# Reading a nanobody interface with a DUF6922 protein

Target, a DUF6922 domain-containing protein from Candidatus Berkelbacteria: MKRISKIHLEQGDNPVMPSYLKRYFWDIDFSKLDPDKYSTYVIERILDLGDVDAIKWLFDKYSKYEIKETVKNTRRLSKKSLNYWLIVLDLEPWRQQALARKQNAIWNY

Starting nanobody: QVQLQESGGGLVQAGGSLRLSCAASGNIDSFDAYGWYRQAPGKEREFVAAISYSGRTKYADSVKGRFTISRDNAKNTVYLQMNSLKPEDTAVYYCASILSGYWGQGTQVTVSS

Folding the sequences together gives this model.
Amino acid sequence: MKRISKIHLEQGDNPVMPSYLKRYFWDIDFSKLDPDKYSTYVIERILDLGDVDAIKWLFDKYSKYEIKETVKNTRRLSKKSLNYWLIVLDLEPWRQQALARKQNAIWNY
Amino acid sequence: QVQLQESGGGLVQAGGSLRLSCAASGNIDSFDAYGWYRQAPGKEREFVAAISYSGRTKYADSVKGRFTISRDNAKNTVYLQMNSLKPEDTAVYYCASILSGYWGQGTQVTVSS
Repeated sequence: MKRISKIHLEQGDNPVMPSYLKRYFWDIDFSKLDPDKYSTYVIERILDLGDVDAIKWLFDKYSKYEIKETVKNTRRLSKKSLNYWLIVLDLEPWRQQALARKQNAIWNY
Repeated sequence: QVQLQESGGGLVQAGGSLRLSCAASGNIDSFDAYGWYRQAPGKEREFVAAISYSGRTKYADSVKGRFTISRDNAKNTVYLQMNSLKPEDTAVYYCASILSGYWGQGTQVTVSS
């Protein structure tokens, strides 16, 4: 019996997210994480920390548009990840705005 | 919508202690995690400490052994106990809800030598 269509869940399992993603979401209750409600958090965490398989899942789960918008507007990606994904997603024109947004949250206090 | 309100900042001499509080209100998810971040004048905001929904903690190396993060889920409040304070701890301290992505307005901590 394989399956995600069975509703039998072990503690920590998520009904719609593969269990191999759990290691990236140690700080919250992974079993309750709704990737549609918390798309920005899920996208940011996986872009920061995910391996090749996690990244493949991410681009299968979310549109490229959603992922690009998250990168353009993020306040939470590490500087290393932000620089990398701006290049990979062809978002160089947005680089200054993305970096300023991290700083502006602090300065607009 | 989640609102975060920090309190407990102030002026303290080096070697002293302060306890910061972060009261969360609004549409709070009980499985959210919280963190403390700080920003000194002219510097970027940096991570200080985080606490998971289950109470696991993580600290920046610069504060390990001196700062303790805790949470009281009944009060929806997160605390940062800061001991053995140093002048380099001087900053505005911000609380954040990690899953839901909200920030407080910050509280000033000033450590005099």

The site is mostly loops, including the target's Trp26 to Asp29 stretch, with helical Lys32 and Tyr41 alongside. Binder Tyr53 pairs its backbone with target Asp27, while binder Ala33 and Ser52 rest against that aspartate. Binder Asp29, Phe31 and Leu99 surround target Tyr38. Numbering is sequential along each chain, not by an antibody scheme.

All structures and binding outcomes here are computed, not measured.

## S52Y

The mutant with S52Y is predicted to bind far more weakly than the starting design. In CDR2, the small Ser52 sits against target Asp27. With tyrosine there, no reliable binding pose emerges, suggesting that this design does not readily accommodate the ring.

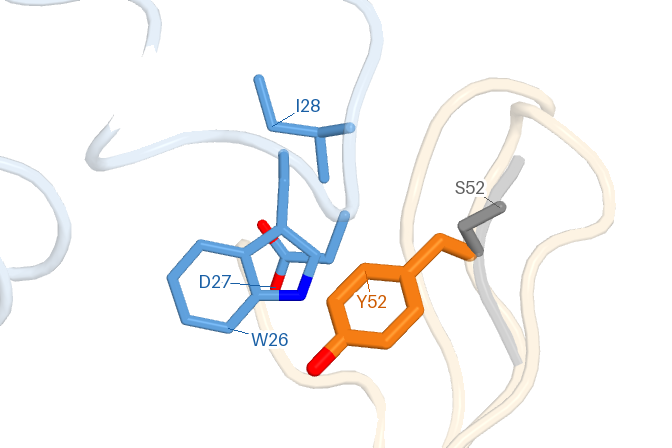
S52Y overlaid on the earlier pose near target Trp26, Asp27 and Ile28, with the old side chain gray, the new one orange and target residues blue. Only one of the repeated predictions is pictured each time, with dashes for its possible hydrogen bonds; a bond that most other predictions lack is treated as absent in the text.

## R56F

For R56F, predicted binding falls sharply. Arg56 in CDR2 lies against target Trp26 and hydrogen-bonds to its backbone. A phenylalanine side chain cannot donate that bond, which may be why the mutant finds no convincing placement.

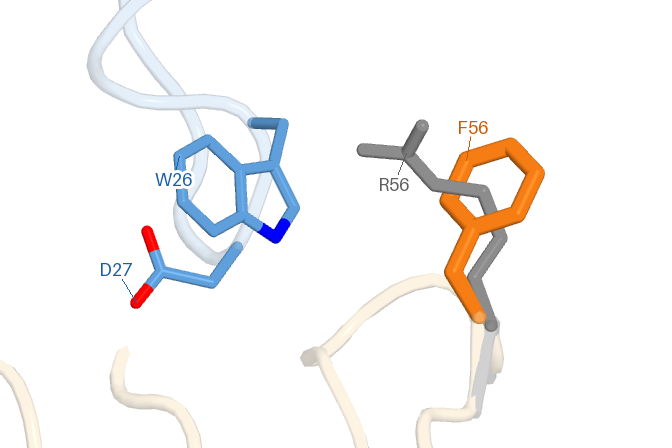
R56F overlaid on the earlier pose beside target Trp26 and Asp27.

## G101D

The change G101D is predicted to stabilize binding. Gly101 in CDR3 has no steady contact, and aspartate only grazes target Arg76. The opposite charges may help, but the clearer gains are elsewhere: framework Tyr37, Glu44 and Phe47 now meet target Asn104, Lys102 and Ile106, respectively. This mutant becomes the best design so far.

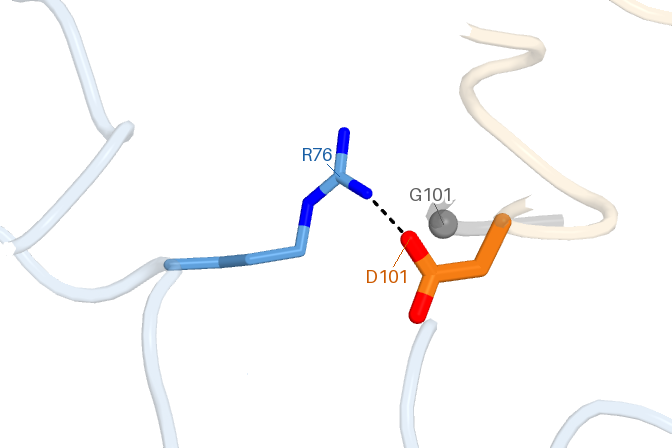
G101D beside target Arg76.

## A33L

The binder with A33L falls far short of the best design so far in predicted binding. The methyl group of Ala33 in CDR1 fits against target Asp27. Leucine leaves the pose uncertain, plausibly because it crowds that spot.

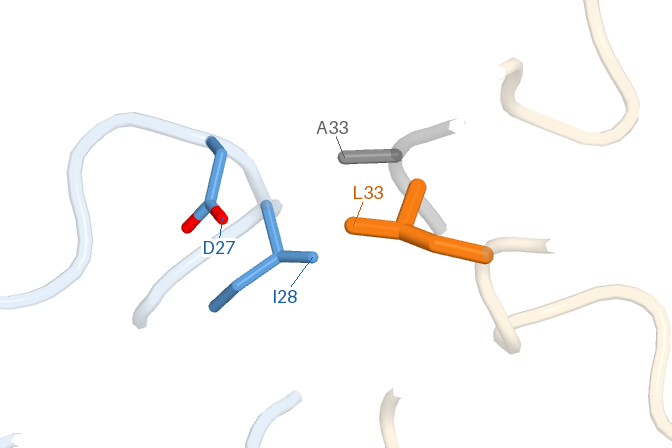
A33L near target Asp27 and Ile28.

## D32N

With D32N, predicted binding stays about level. Asp32 in CDR1 only brushes target Ile28, and asparagine brushes both Ile28 and Asp27. Binder Asp101 also settles against target Arg76. The charge at this marginal position seems to matter little, and the change is not kept.

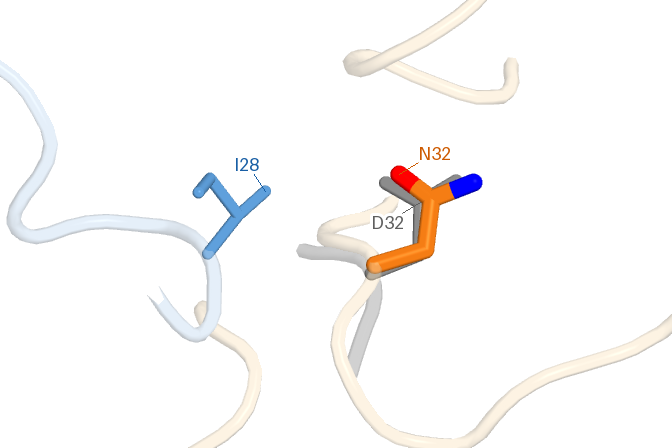
D32N beside target Ile28.

## F31H

The change F31H is strongly destabilizing for predicted binding. Phe31 in CDR1 shares a backbone hydrogen bond with target Asp29 and leans on Asp29 and Lys32. Histidine gives no dependable pose, so a smaller, more polar ring appears to be a poor substitute.

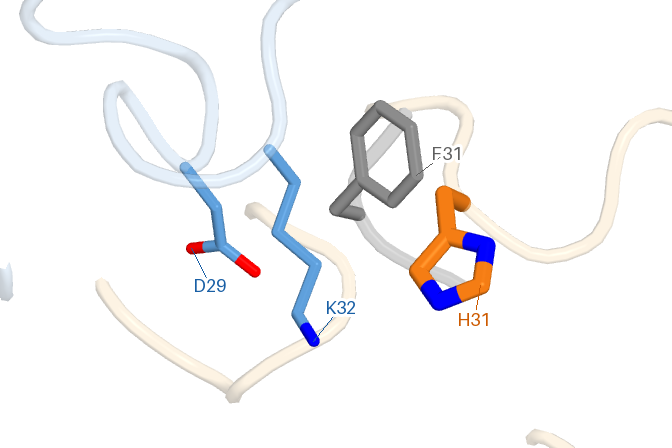
F31H near target Asp29 and Lys32.

## D29E + S100L + D101Y

The mutant with D29E + S100L + D101Y is predicted to outbind the best design so far. In CDR1, the longer Glu29 keeps the hydrogen bond to target Tyr38, packs against it and reaches target Lys37 for a salt bridge. In CDR3, Leu100 presses on Tyr38, which serine only skimmed, and Tyr101 spreads across target Arg75 and Arg76, a surface that suits a flat ring.

Binder Tyr37, Glu44 and Leu99 lose their contacts with target Asn104, Lys102 and Ile28, respectively. No single change can take the credit, and all three are carried forward.

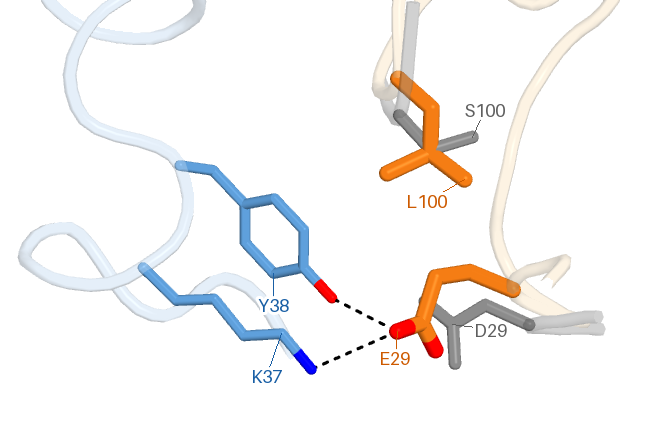
D29E and S100L with target Lys37 and Tyr38.

## K58M

For K58M, predicted binding goes down. Lys58 in CDR2 lies against target Trp107, and methionine keeps that contact while adding target Tyr109. The contacts do not explain the decline, though lysine's positive charge may be useful here.

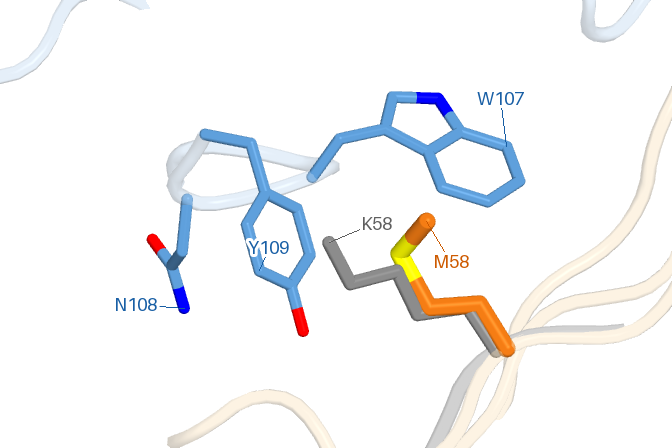
K58M near target Trp107, Asn108 and Tyr109.

## F31A + K58E + Y101W

Together, F31A + K58E + Y101W are predicted to destabilize binding greatly. Ala31 retains the backbone bond to target Asp29 but no longer reaches target Tyr38. Glu58 still meets target Trp107, with the charge reversed. Trp101 keeps target Arg76 and trades Arg75 for Ile106, which binder Tyr37 stops touching. Losing the Phe31 ring is a plausible cause, but this mutant cannot separate the three effects.

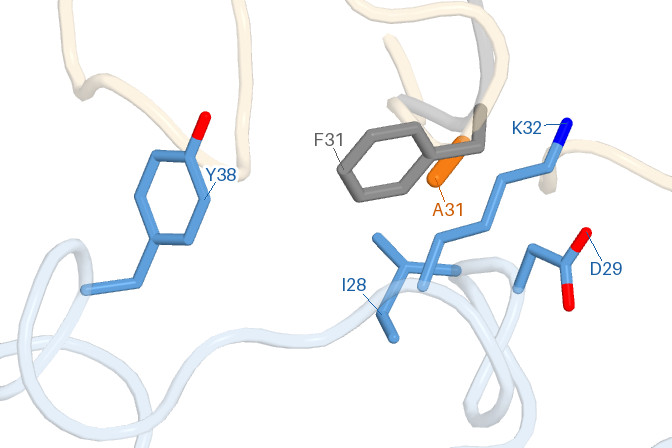
F31A with target Ile28, Asp29, Lys32 and Tyr38.

## S52T + L100I + Y101W

The binder with S52T + L100I + Y101W roughly matches the best design so far in predicted binding. Thr52 keeps target Asp27 and adds Trp107. Ile100 covers target Tyr38 as leucine does, and Trp101 again exchanges target Arg75 for Ile106. Binder Phe31 loses touch with Tyr38. These conservative changes seem tolerable as a set, but none is kept.

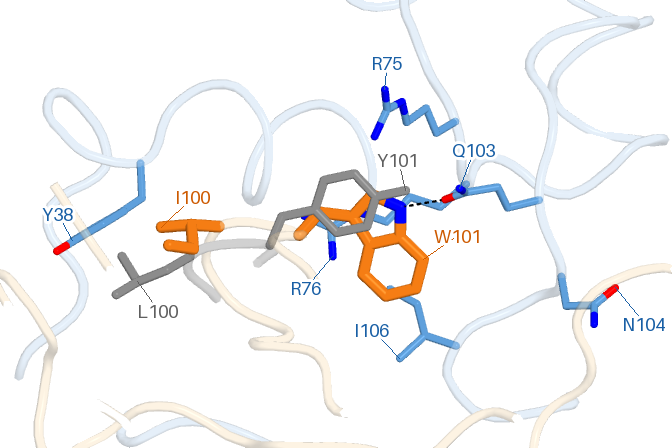
Y101W and L100I among target Tyr38, Arg75, Arg76, Gln103, Asn104 and Ile106.

## D32M + Y53D + L99N

With D32M + Y53D + L99N, predicted binding drops steeply, and no clear pose remains. Methionine replaces the marginal Asp32. Aspartate removes the Tyr53 ring from target Ile28 and Asp29 and brings negative charge to an acidic loop. Asparagine replaces the hydrophobic Leu99 against target Tyr38 and Tyr41. The latter two are the likelier culprits, though neither is tested alone.

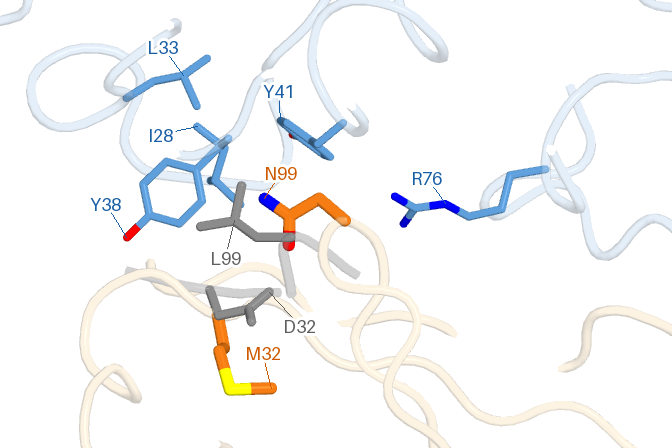
L99N and D32M overlaid on the earlier pose near target Ile28, Leu33, Tyr38, Tyr41 and Arg76.

## S52Y

On the current design, S52Y is predicted to stabilize binding. Serine meets only target Asp27, whereas tyrosine also hydrogen-bonds to Trp26 and packs against Trp26 and Tyr109. Binder Lys58 gains target Tyr109, and binder Tyr101 gains a hydrogen bond to target Asn104. The change is kept.

The same substitution fares very badly on the starting design. The intervening changes at binder positions 29, 100 and 101 may secure a pose in which the ring is useful, so a change must be judged in its context.

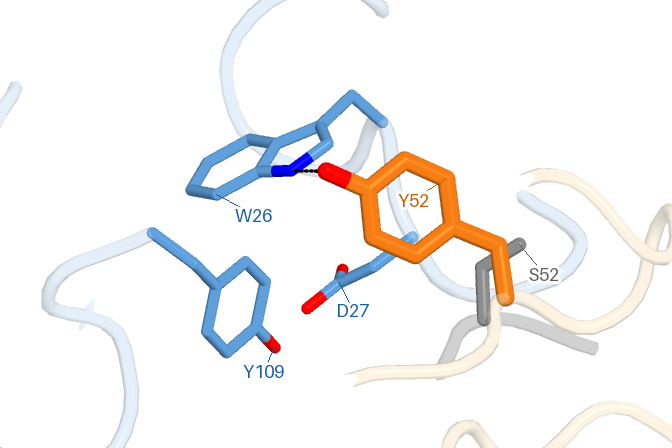
S52Y with target Trp26, Asp27 and Tyr109.

## L100N

The mutant with L100N is expected to bind far less well than the best design so far. Leu100 offers a nonpolar surface to the ring of target Tyr38, and with asparagine the complex has no well-defined pose. Since isoleucine is tolerated in an earlier combination, hydrophobic character probably matters more than exact shape.

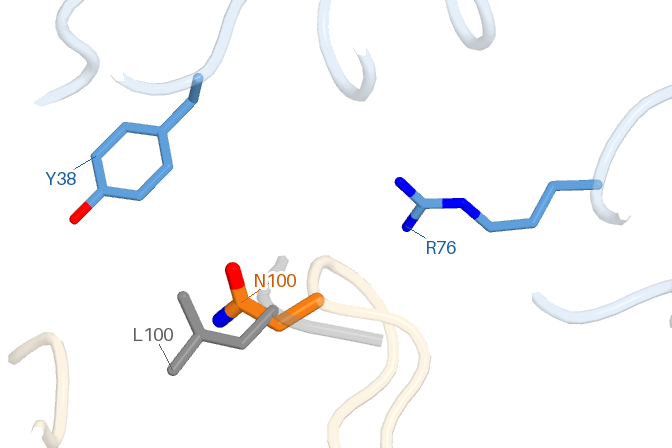
L100N overlaid on the earlier pose near target Tyr38 and Arg76.

## F31N

For F31N, predicted binding declines sharply. Asparagine keeps the backbone bond to target Asp29 and the packing on Asp29 and Lys32, but loses Tyr38. Farther away, binder Ala50 and Tyr52 lose target Tyr109, and binder Tyr101 loses its bond to Asn104. An earlier mutant sheds the Phe31 contact with Tyr38 at no evident cost, so the ring may matter more for seating the whole binder.

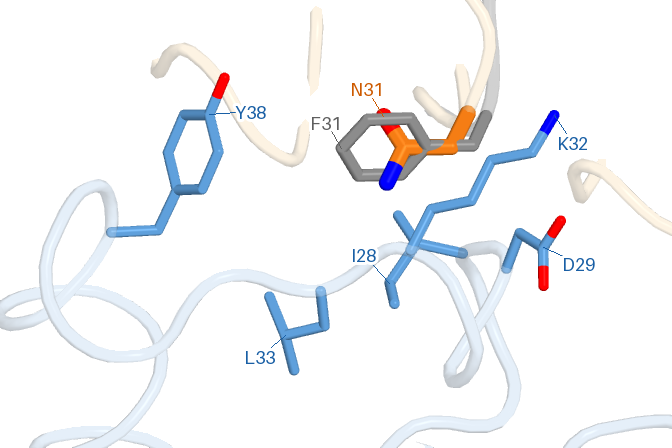
F31N among target Ile28, Asp29, Lys32, Leu33 and Tyr38.

## A33S

The change A33S is predicted to be strongly destabilizing for binding. Serine still rests on target Asp27 and adds a hydrogen bond to its backbone, but the backbone bond between binder Phe31 and target Asp29 disappears. Together with A33L, this suggests a snug spot where even an added hydroxyl disturbs the neighboring loop.

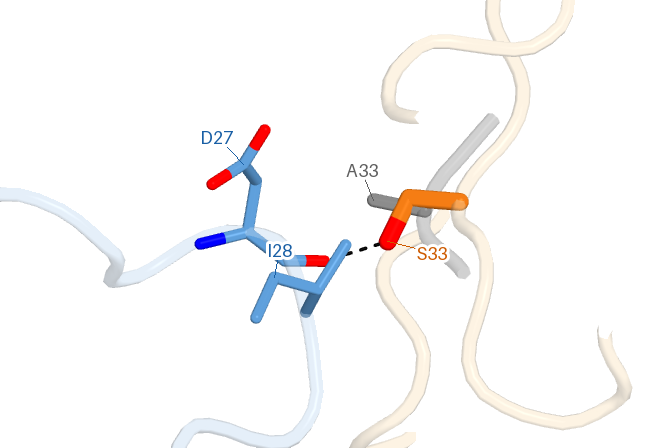
A33S beside target Asp27 and Ile28.

## S97F

The binder with S97F trails the best design so far by a wide margin in predicted binding. Ser97 in CDR3 makes only glancing contact with target Ile106, yet phenylalanine yields no trustworthy pose. So slight a contact does not explain the loss, though the bulky ring may distort the binder's own loop.

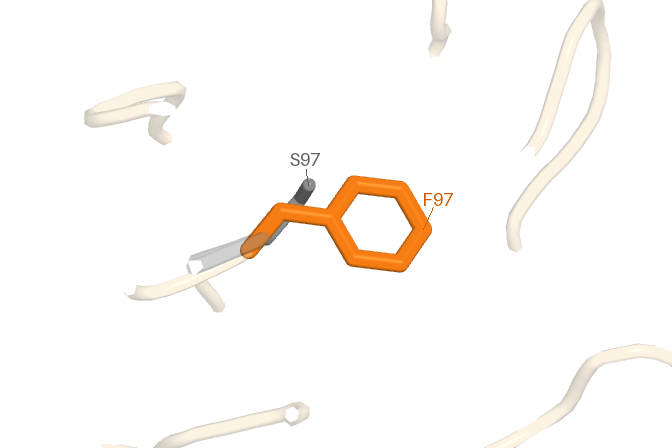
S97F overlaid on the earlier pose, with no target residue close enough to draw.

## What this target wants from a binder

The best design overall carries D29E + S52Y + S100L + G101Y: QVQLQESGGGLVQAGGSLRLSCAASGNIESFDAYGWYRQAPGKEREFVAAIYYSGRTKYADSVKGRFTISRDNAKNTVYLQMNSLKPEDTAVYYCASILLYYWGQGTQVTVSS

It is predicted to bind far better than the start, with a confidently modelled interface.

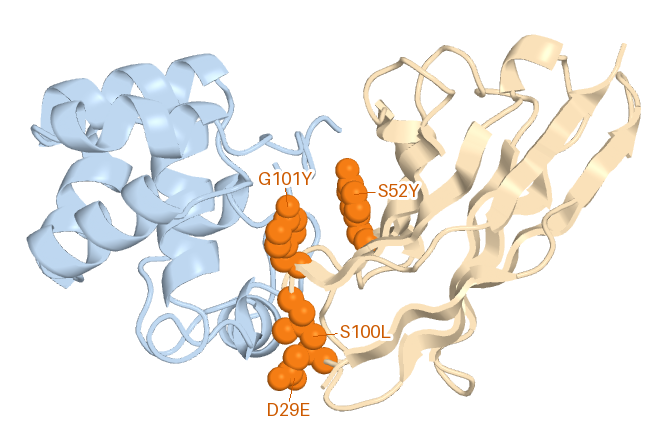
The whole final complex, with the target pale blue, the binder pale orange and side chains that differ from the start as orange spheres.

Along the target's Trp26 to Asp29 loop, the predictions favor a large nonpolar ring at binder position 31, a small alanine at 33 and arginine at 56. Binder Phe31 and Tyr53 supply backbone hydrogen bonds here. Tyrosine at 52 bridges target Trp26 and Tyr109, but is favored only once the other changes are in place.

Around target Tyr38, the predictions favor hydrophobic residues at binder positions 99 and 100, with glutamate at 29 reaching target Lys37. An aromatic residue at 101 suits target Arg76 and Ile106, although the evidence for 29, 99 and the ring at 101 comes from combined changes. Binder Lys58 is worth retaining, as are framework Tyr37, Glu44, Phe47 and Trp103, which meet the target's C-terminal tail.

The predictions argue against bulk at binder positions 33 and 97, polar replacements at 31, 33 and 100, and nonpolar replacements for Arg56 or Lys58. They also warn against judging a change by its new contacts, since K58M and A33S each add one and still weaken predicted binding.